# A nanobody on a DUF7079 domain: question and answer at the interface

Target, a DUF7079 domain-containing protein from Acinetobacter: METNMNIEDLWFSLSDLFVDNEIDCKLIADQILDYDAETIEFHLFYNVAPVCSLNLEQMIPTIWAGFSKDELIKDIQVRGISSRNQITWKKKLAAKLYKFKYRKDWELLKSFLKDK
Starting binder, a nanobody (VHH): QVQLVESGGGLVRPGGSLRLSCAASGSTISRYAMGWYRQAPGKQRELVARIFSSGSTFYADSVKGRFTISRDNAKNAVYLQMNSLKPEDTAVYYCNALDLSKGAEDYWGQGTQVTVSS

The predicted pose of the binder on its target:
Amino acid sequence: METNMNIEDLWFSLSDLFVDNEIDCKLIADQILDYDAETIEFHLFYNVAPVCSLNLEQMIPTIWAGFSKDELIKDIQVRGISSRNQITWKKKLAAKLYKFKYRKDWELLKSFLKDK
Amino acid sequence: QVQLVESGGGLVRPGGSLRLSCAASGSTISRYAMGWYRQAPGKQRELVARIFSSGSTFYADSVKGRFTISRDNAKNAVYLQMNSLKPEDTAVYYCNALDLSKGAEDYWGQGTQVTVSS
């Protein structure tokens, strides 16, 4: 079966894991049901977390309005879209660190993906 | 597996135009995010333009308004129209295909040289 996946929407939905407020993992999971967990995990830790974790650290944390979709996609492309067949050791190390840092959020998100 | 072959590069005077083509084979590109990158000697490879499967486009600030990316899924090809060329556009230009439905795999062409010089 061929799916018509829109990667920009996947990245945008995953960016909601990187807000200061309560994260609604069920809402995020419902937005990304067309993707398998391996694809979600890859994009989350190789493409989204590196951009969103850095932006969050540079922002004033009193009010977080979320990410602009256009700016998120721009930032991912400027950093360089990661792909499985071209992954450097540095990107693998960074992804391991992000998986550790965000492990609770990821496990909760994953639990809602399995409910389907 | 998709193979990408670029063409259309060459020598052009400042202010001139070139149209790069990227012919894809081995797989259809309709689901791919297609892009053009460039690399000048001694510099890192940089994204120039991308066109997503949705039709959405992105351009580096240095080329906005001068370059246009387009795709023709029926011909399995991607194009980069380059207008108002400047010496700083001199680089090897690479076509890139990103297959998001296959676990975020990407593929690269061998590149085509663009030289902008008086």
């Amino acid at each position: 079966m061929e799916t018509n996946m829109n990667i920009e929407d996947l990245w945008f939905s995953l960016s909601d894991l990187f807000v200061d407020n309560e994260i609604d993992c069920k809402l995020i999971a419902d937005q990304i049901l067309d993707y398998d967990a391996e694809t979600i995990e890859f994009h989350l830790f190789y493409n989204v977390a590196p951009v969103c974790s850095l932006n969050l650290e540079q922002m004033i944390p009193t009010i977080w309005a979320g990410f602009s979709k256009d700016e998120l996609i721009k930032d991912i492309q400027v950093r360089g879209i990661s792909s499985r067949n071209q992954i450097t050791w540095k990107k693998k190390l960074a992804a391991k660190l992000y998986k550790f840092k965000y492990r609770k959020d990821w496990e909760l998100l994953k639990s809602f993906l399995k409910d389907k | 597996q998709v193979q990408l072959v670029e063409s259309g590069g060459g020598l052009v005077r400042p202010g001139g135009s070139l149209r790069l083509s990227c012919a894809a084979s081995g797989s259809t590109i309709s689901r791919y995010a297609m892009g053009w990158y460039r690399q000048a000697p001694g510099k890192q490879r940089e994204l120039v333009a991308r066109i997503f499967s949705s039709g959405s486009t992105f351009y580096a600030d240095s080329v906005k308004g001068r370059f246009t990316i387009s795709r023709d899924n029926a011909k399995n090809a991607v194009y980069l129209q380059m207008n108002s060329l400047k010496p700083e556009d001199t680089a090897v230009y690479y076509c890139n295909a990103l297959d998001l439905s296959k676990g975020a795999e990407d593929y690269w062409g061998q590149g085509t040289q663009v030289t902008v010089s008086s």

Structures and binding outcomes here are all computed; none has been measured. Residue numbers simply count along each chain shown, so they may differ from standard antibody numbering.

The target offers a mixed surface. Its helices supply I7, E8, W11, T39, F42, H43, I73, K74 and Q77. Its loops add N6, Y35 and the stretch I81 to Q86, which includes R84. The binder covers this surface with CDR2, CDR3 and one framework residue, L47, which rests against Q77. Throughout, "the reference" is the best design so far, beginning with the starting binder.

## The CDR2 aromatics and their surroundings

Q: In the reference, the binder's F52 sits in CDR2 and nestles among the target's I7, E8, W11, I73 and Q77. Hypothetically, would F52->W make this binder worse at binding the target or better?

A: Worse, and by a wide margin, is the prediction. The model no longer places the binder with confidence, so there are no new contacts to read. Tryptophan is aromatic too, but bulkier, and may be too large for this spot. The reference stays.

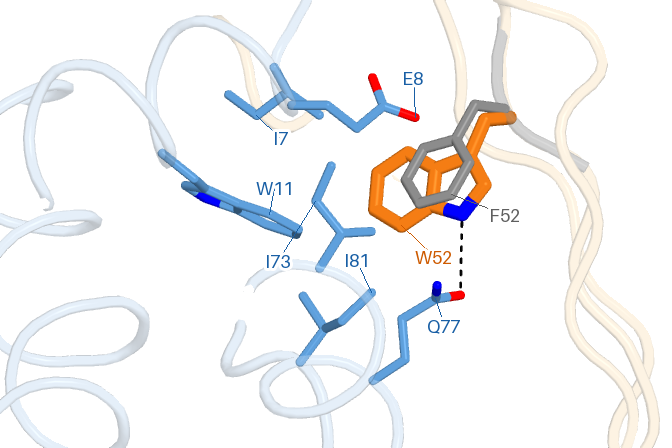
Close-up of F52->W, with the old side chain in gray, the new one in orange and target residues I7, E8, W11, I73, Q77 and I81 in blue. Dashes in these pictures mark polar contacts in a single prediction; the text goes by what most predictions agree on, which may be fewer bonds.

Q: Three mutations arrive together: F52->Q, S56->D and L100->Y. F52 has the contacts just described, S56 (CDR2) only grazes the target's E8, and L100 (CDR3) lies against I7 and H43. Does this trio improve complementarity at the interface with the target?

A: No, predicted binding worsens greatly, and the binding pose is again uncertain. A polar glutamine among I7, W11 and I73 is a plausible cause, but the three changes come together and none can be singled out. The reference is unchanged.

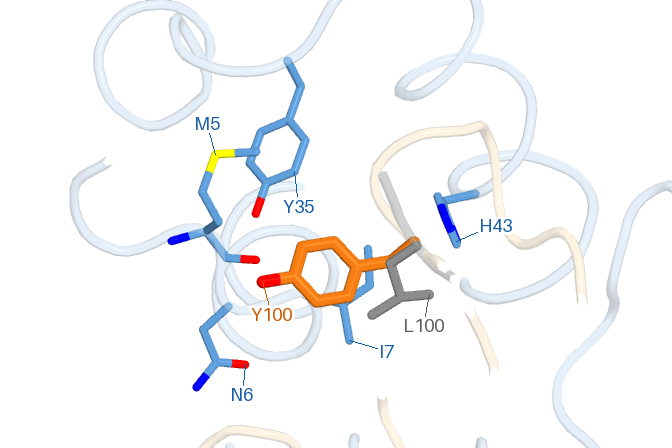
Close-up of L100->Y, with target residues M5, N6, I7, Y35 and H43.

Q: F52->Y is a smaller step, since tyrosine is phenylalanine plus a hydroxyl. The old ring touches I7, E8, W11, I73 and Q77. I need a binder at least as good as the reference. Does this mutant clear that bar?

A: No, it is predicted to fall far short. No reliable pose emerges, so the new contacts are unknown. The added polar hydroxyl may be unwelcome beside so many nonpolar side chains. The reference holds.

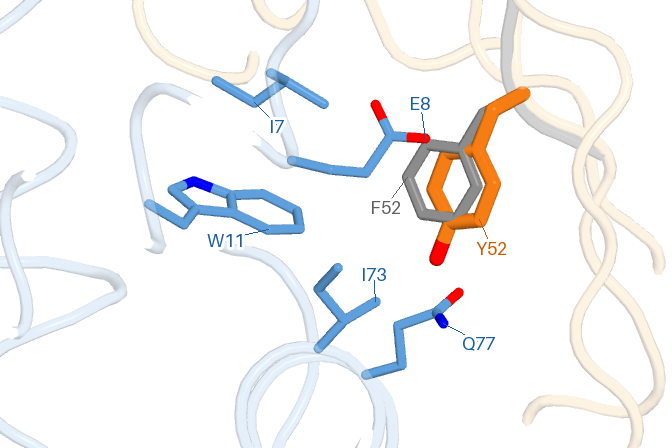
Close-up of F52->Y, laid onto the earlier design's pose, with target residues I7, E8, W11, I73 and Q77.

Q: F58, also in CDR2, lies against the target's K74 and Q77. Would F58->M be a gain or a loss for binding to the target?

A: A loss, according to the prediction, though less severe than those at position 52. The modelled pose is not trustworthy enough to show what M58 touches. Methionine stays nonpolar but gives up the aromatic ring, which may be what suits this site. The reference remains as it was.

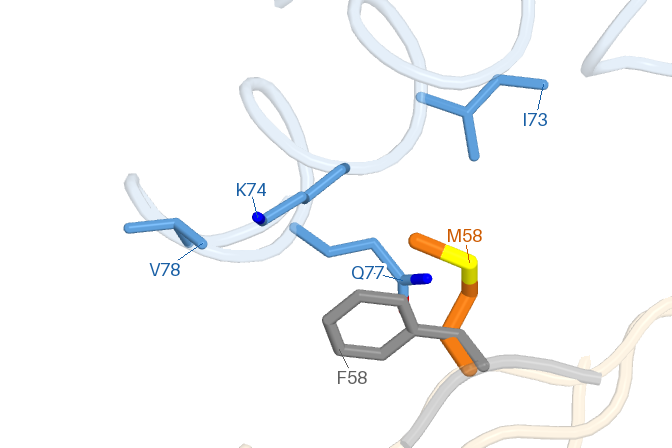
Close-up of F58->M, with target residues I73, K74, Q77 and V78.

## The far end of CDR3, then back to position 52

Q: D106, late in CDR3, hydrogen-bonds to the target's S83, packs against S83 and Q86, and makes a backbone hydrogen bond to N85. Hypothetically, would D106->E make this binder worse at binding the target or better?

A: Better, the model predicts. E106 keeps the negative charge and every one of those listed contacts, so the contacts themselves don't explain the improvement. This mutant becomes the new reference.

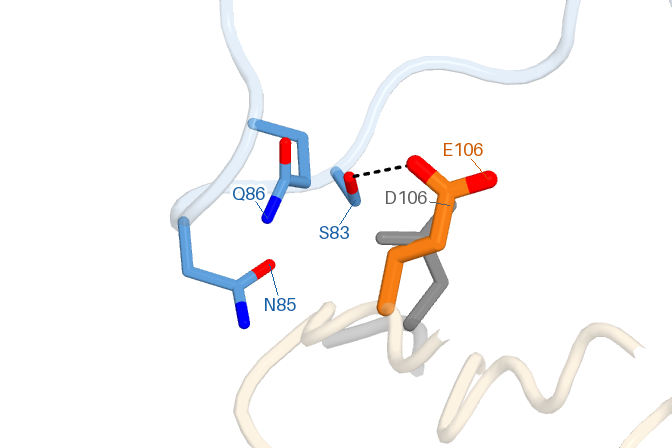
Close-up of D106->E, with target residues S83, N85 and Q86.

Q: With E106 in place, F52 still sits among I7, E8, W11, I73 and Q77. Does F52->Y improve complementarity at the interface with the target in this new setting?

A: No, binding is again predicted to be much worse, with no dependable pose. The change at position 106 does not rescue tyrosine here, which fits the idea that this spot disfavors an extra polar group. The reference keeps its phenylalanine.

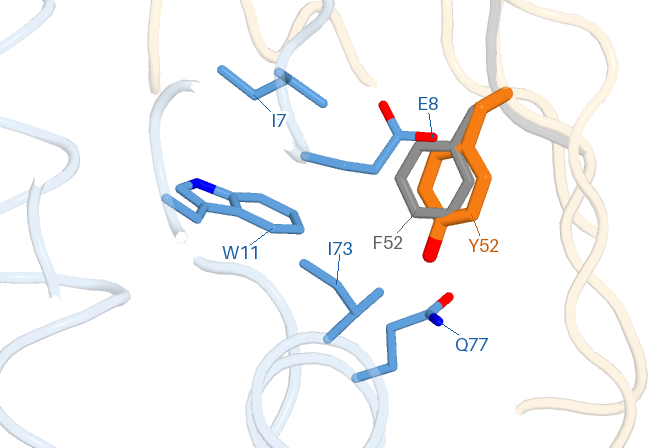
Close-up of F52->Y in the newer design, laid onto the earlier design's pose, with target residues I7, E8, W11, I73 and Q77.

## The middle of CDR3

Q: In the current reference, L100 packs against the target's I7, W11 and H43, and its backbone hydrogen-bonds to H43. I need a binder at least as good as the reference. Does the L100->R mutant clear that bar?

A: No, it falls far short in the prediction, and the model can't settle on a pose. Arginine brings a positive charge to a place where leucine meets largely nonpolar neighbors, a likely mismatch. It is not carried forward.

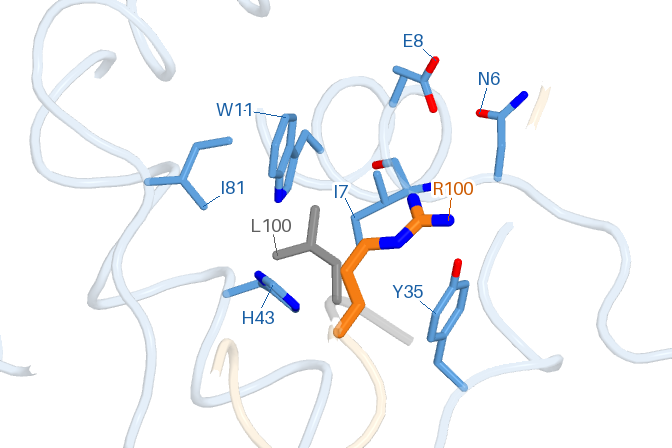
Close-up of L100->R, laid onto the earlier design's pose, with target residues N6, I7, E8, W11, Y35, H43 and I81.

Q: A104 touches the target's F42 and R84, and pairs backbone to backbone with R84. Would A104->V be a gain or a loss for binding to the target?

A: A gain, as predicted. V104 keeps the backbone pairing with R84 and packs against F42 and H43, although the side-chain packing on R84 is no longer listed. The larger nonpolar side chain probably fills the space by F42 better than alanine does. This mutant is the new reference.

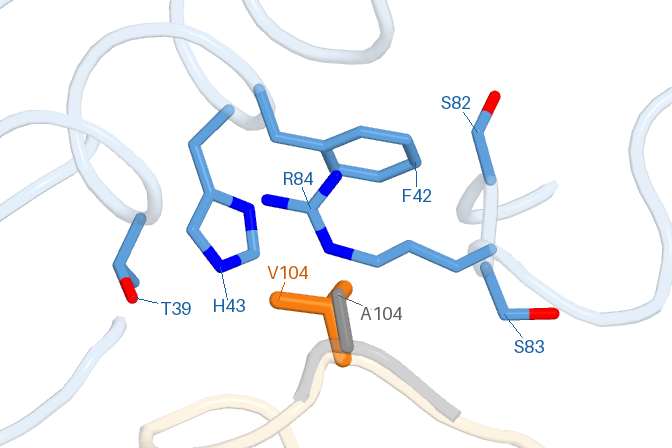
Close-up of A104->V, with target residues T39, F42, H43, S82, S83 and R84.

## The start of CDR2 and its neighbors

Q: R50 hydrogen-bonds to the target's Q77 and packs against I81. Hypothetically, would R50->V make this binder worse at binding the target or better?

A: Worse, with a large predicted drop and no confident placement. Valine's side chain cannot form a hydrogen bond, so the link to Q77 has no replacement, which may be the cost. The reference keeps R50.

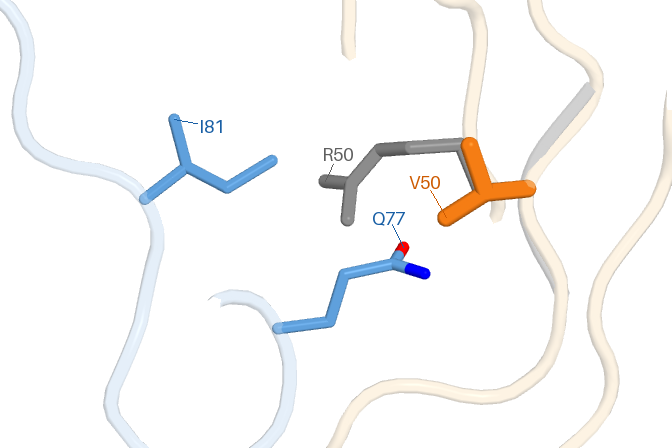
Close-up of R50->V, laid onto the earlier design's pose, with target residues Q77 and I81.

Q: Another trio: F52->A, S54->Q and G103->L. F52 has its usual five neighbors, S54 packs against N6 and hydrogen-bonds to E8, and G103 in CDR3 makes a backbone hydrogen bond to R84. Does this set improve complementarity at the interface with the target?

A: No, predicted binding worsens greatly, and the new contacts can't be read from an unsure pose. Alanine would leave much of the space filled by F52 empty, but the mutant cannot show which of the three changes does the harm. The reference stands.

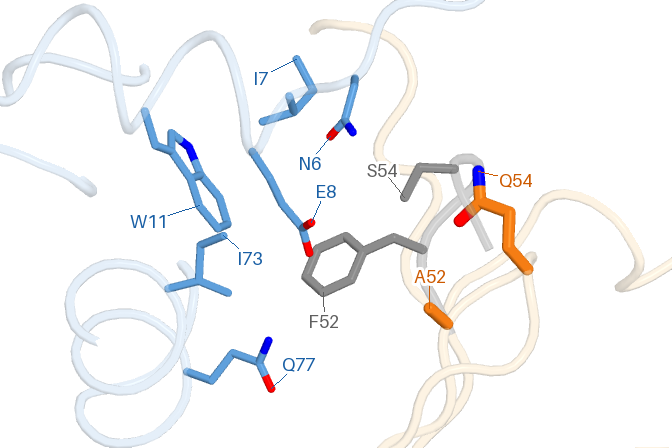
Close-up of F52->A and S54->Q, with target residues N6, I7, E8, W11, I73 and Q77.

Q: R50 is tested again, this time as R50->P, with the same bond to Q77 and packing on I81 at stake. I need a binder at least as good as the reference. Does this mutant clear that bar?

A: No, the prediction puts it far below. The pose is unresolved once more. Like valine, proline has no side-chain group to hydrogen-bond with Q77, so the same explanation fits both. R50 remains in the reference.

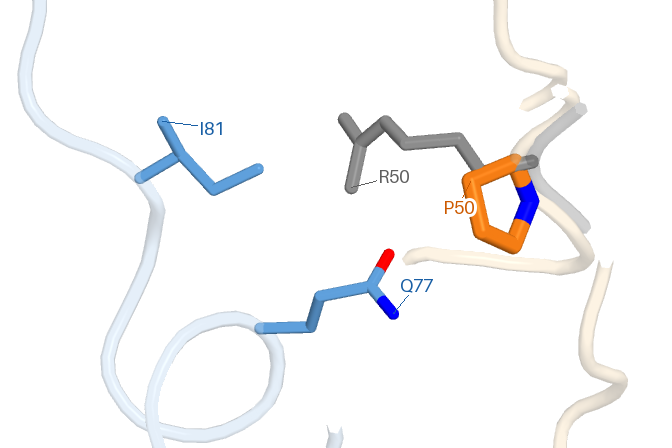
Close-up of R50->P, laid onto the earlier design's pose, with target residues Q77 and I81.

## Along CDR3

Q: Three CDR3 mutations come at once: L98->I, G103->D and E105->Y. L98 packs against the target's I81, G103 makes a backbone hydrogen bond to R84, and E105 packs against N85. Would this combination be a gain or a loss for binding to the target?

A: A gain, the model predicts. I98 now hardly meets I81, and D103 keeps the backbone bond to R84. Y105 packs against both R84 and N85. Elsewhere, K102 gains a backbone hydrogen bond to T39, and E106 packs on S83. The broad aromatic ring of Y105 may help, but the credit belongs to the set until its members are separated. This mutant becomes the reference.

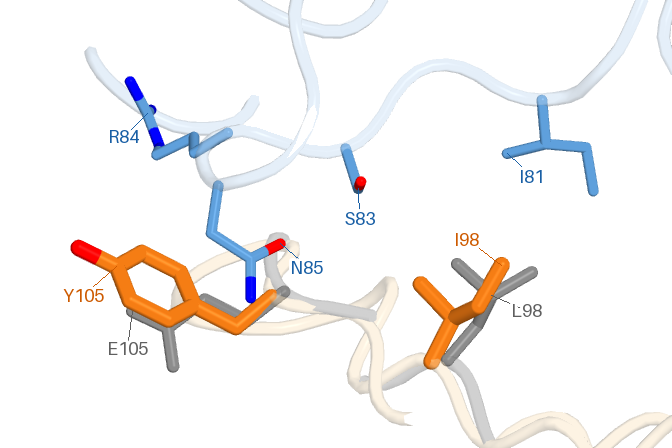
Close-up of E105->Y and L98->I, with target residues I81, S83, R84 and N85.

Q: D103 now makes a backbone hydrogen bond to the target's R84. Hypothetically, would D103->S make this binder worse at binding the target or better?

A: Neither better nor worse, by prediction. S103 makes the same backbone bond. Since that contact does not come from the side chain, swapping aspartate for serine plausibly matters little. The reference keeps D103.

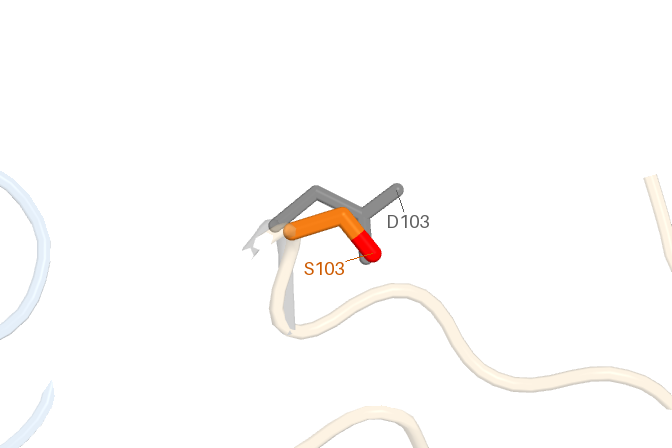
Close-up of the D103->S mutation, where no target residue is close enough to be drawn.

Q: L100 packs against I7, W11 and H43 and makes a backbone hydrogen bond to H43. Does L100->S improve complementarity at the interface with the target?

A: No, binding is predicted to worsen. S100 keeps the backbone bond and some packing on I7, but loses W11 and H43 as packing partners. Nearby, S101 picks up contact with Y35. The small, polar serine likely gives up nonpolar contact that this gain does not repay. The reference keeps leucine.

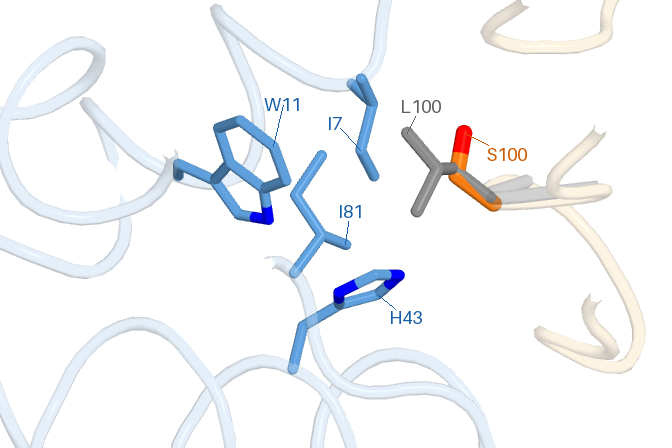
Close-up of L100->S, with target residues I7, W11, H43 and I81.

Q: L100->R returns in the updated reference, where leucine has the same contacts with I7, W11 and H43. I need a binder at least as good as the reference. Does this mutant clear that bar?

A: No, it is expected to fall far short, again without a credible pose. The changes made elsewhere in CDR3 don't make arginine acceptable, in keeping with a poor match between its charge and this nonpolar patch. The reference is unchanged.

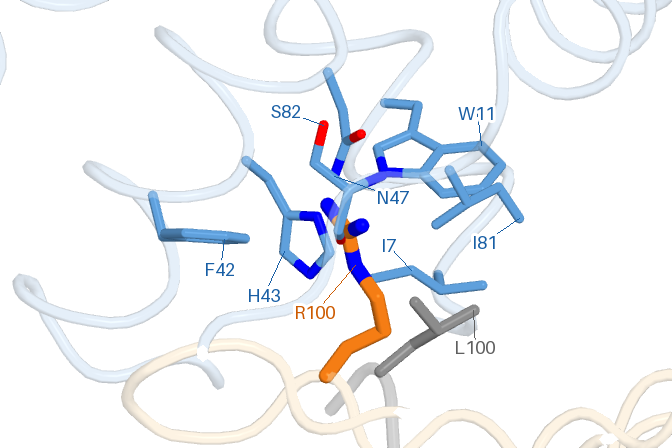
Close-up of L100->R in the newer design, laid onto the earlier design's pose, with target residues I7, W11, F42, H43, N47, I81 and S82.

## The tip of CDR2

Q: S54 packs against the target's N6 and hydrogen-bonds to E8. Would S54->Y be a gain or a loss for binding to the target?

A: Neither one, the prediction says. Y54 packs against N6, I7 and E8, and hydrogen-bonds to E8, including its backbone. The binder's D61 also gains a salt bridge with K74. These extra contacts look favorable, yet the predicted ranking barely moves, and the contacts don't explain why. S54 stays in the reference.

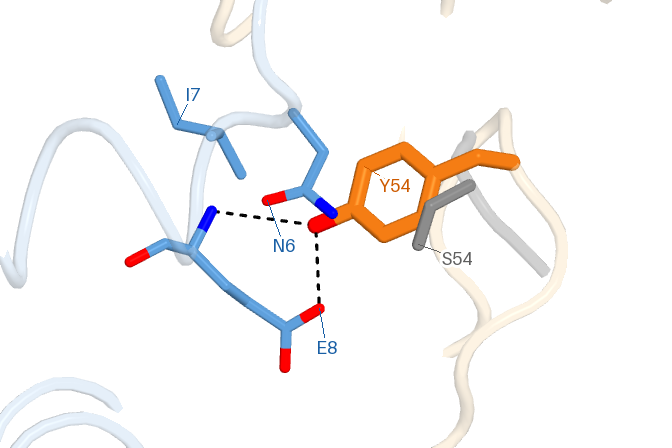
Close-up of S54->Y, with target residues N6, I7 and E8.

## The whole interface

The best design overall is the mutant that brought in I98, D103 and Y105, on top of V104 and E106. It is predicted to bind far better than the starting binder.

Final binder: QVQLVESGGGLVRPGGSLRLSCAASGSTISRYAMGWYRQAPGKQRELVARIFSSGSTFYADSVKGRFTISRDNAKNAVYLQMNSLKPEDTAVYYCNAIDLSKDVYEYWGQGTQVTVSS

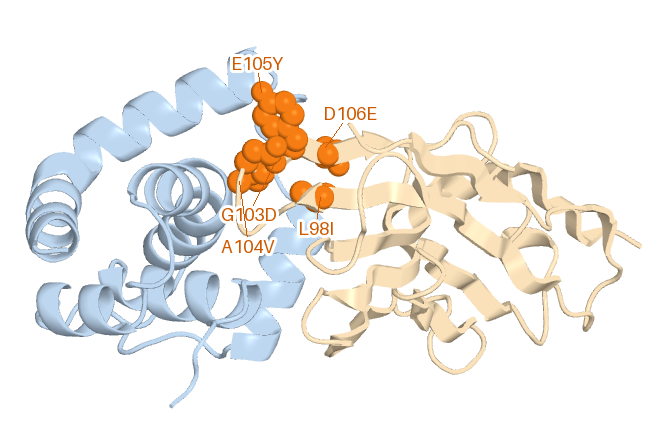
The whole final complex, with the target in pale blue, the binder in pale orange and the side chains that differ from the start as orange spheres.

## What this target wants from a binder

The predictions favor a nonpolar core. At position 52, facing I7, W11 and I73, they favor phenylalanine: tryptophan and tyrosine each fail alone, while glutamine and alanine fail only in company. At position 100, against I7, W11 and H43, leucine is preferred to serine and, more strongly, to arginine; tyrosine was tried only within a losing trio. F58 looks better than methionine beside K74 and Q77.

Around that core, polar contacts matter. R50 appears worth keeping for its bond to Q77, since neither valine nor proline replaces it. At position 106, near S83, N85 and Q86, a negative charge serves well, with glutamate favored over aspartate. Valine is favored over alanine at 104, by F42.

Other positions carry more doubt. Y105 arrives with I98 and D103, so its own share is unknown. Position 103 accepts aspartate or serine equally, and position 54 accepts serine or tyrosine. Above all, the predictions advise against putting polar or charged groups into the patch around I7 and W11, and against assuming that more contacts always mean stronger binding.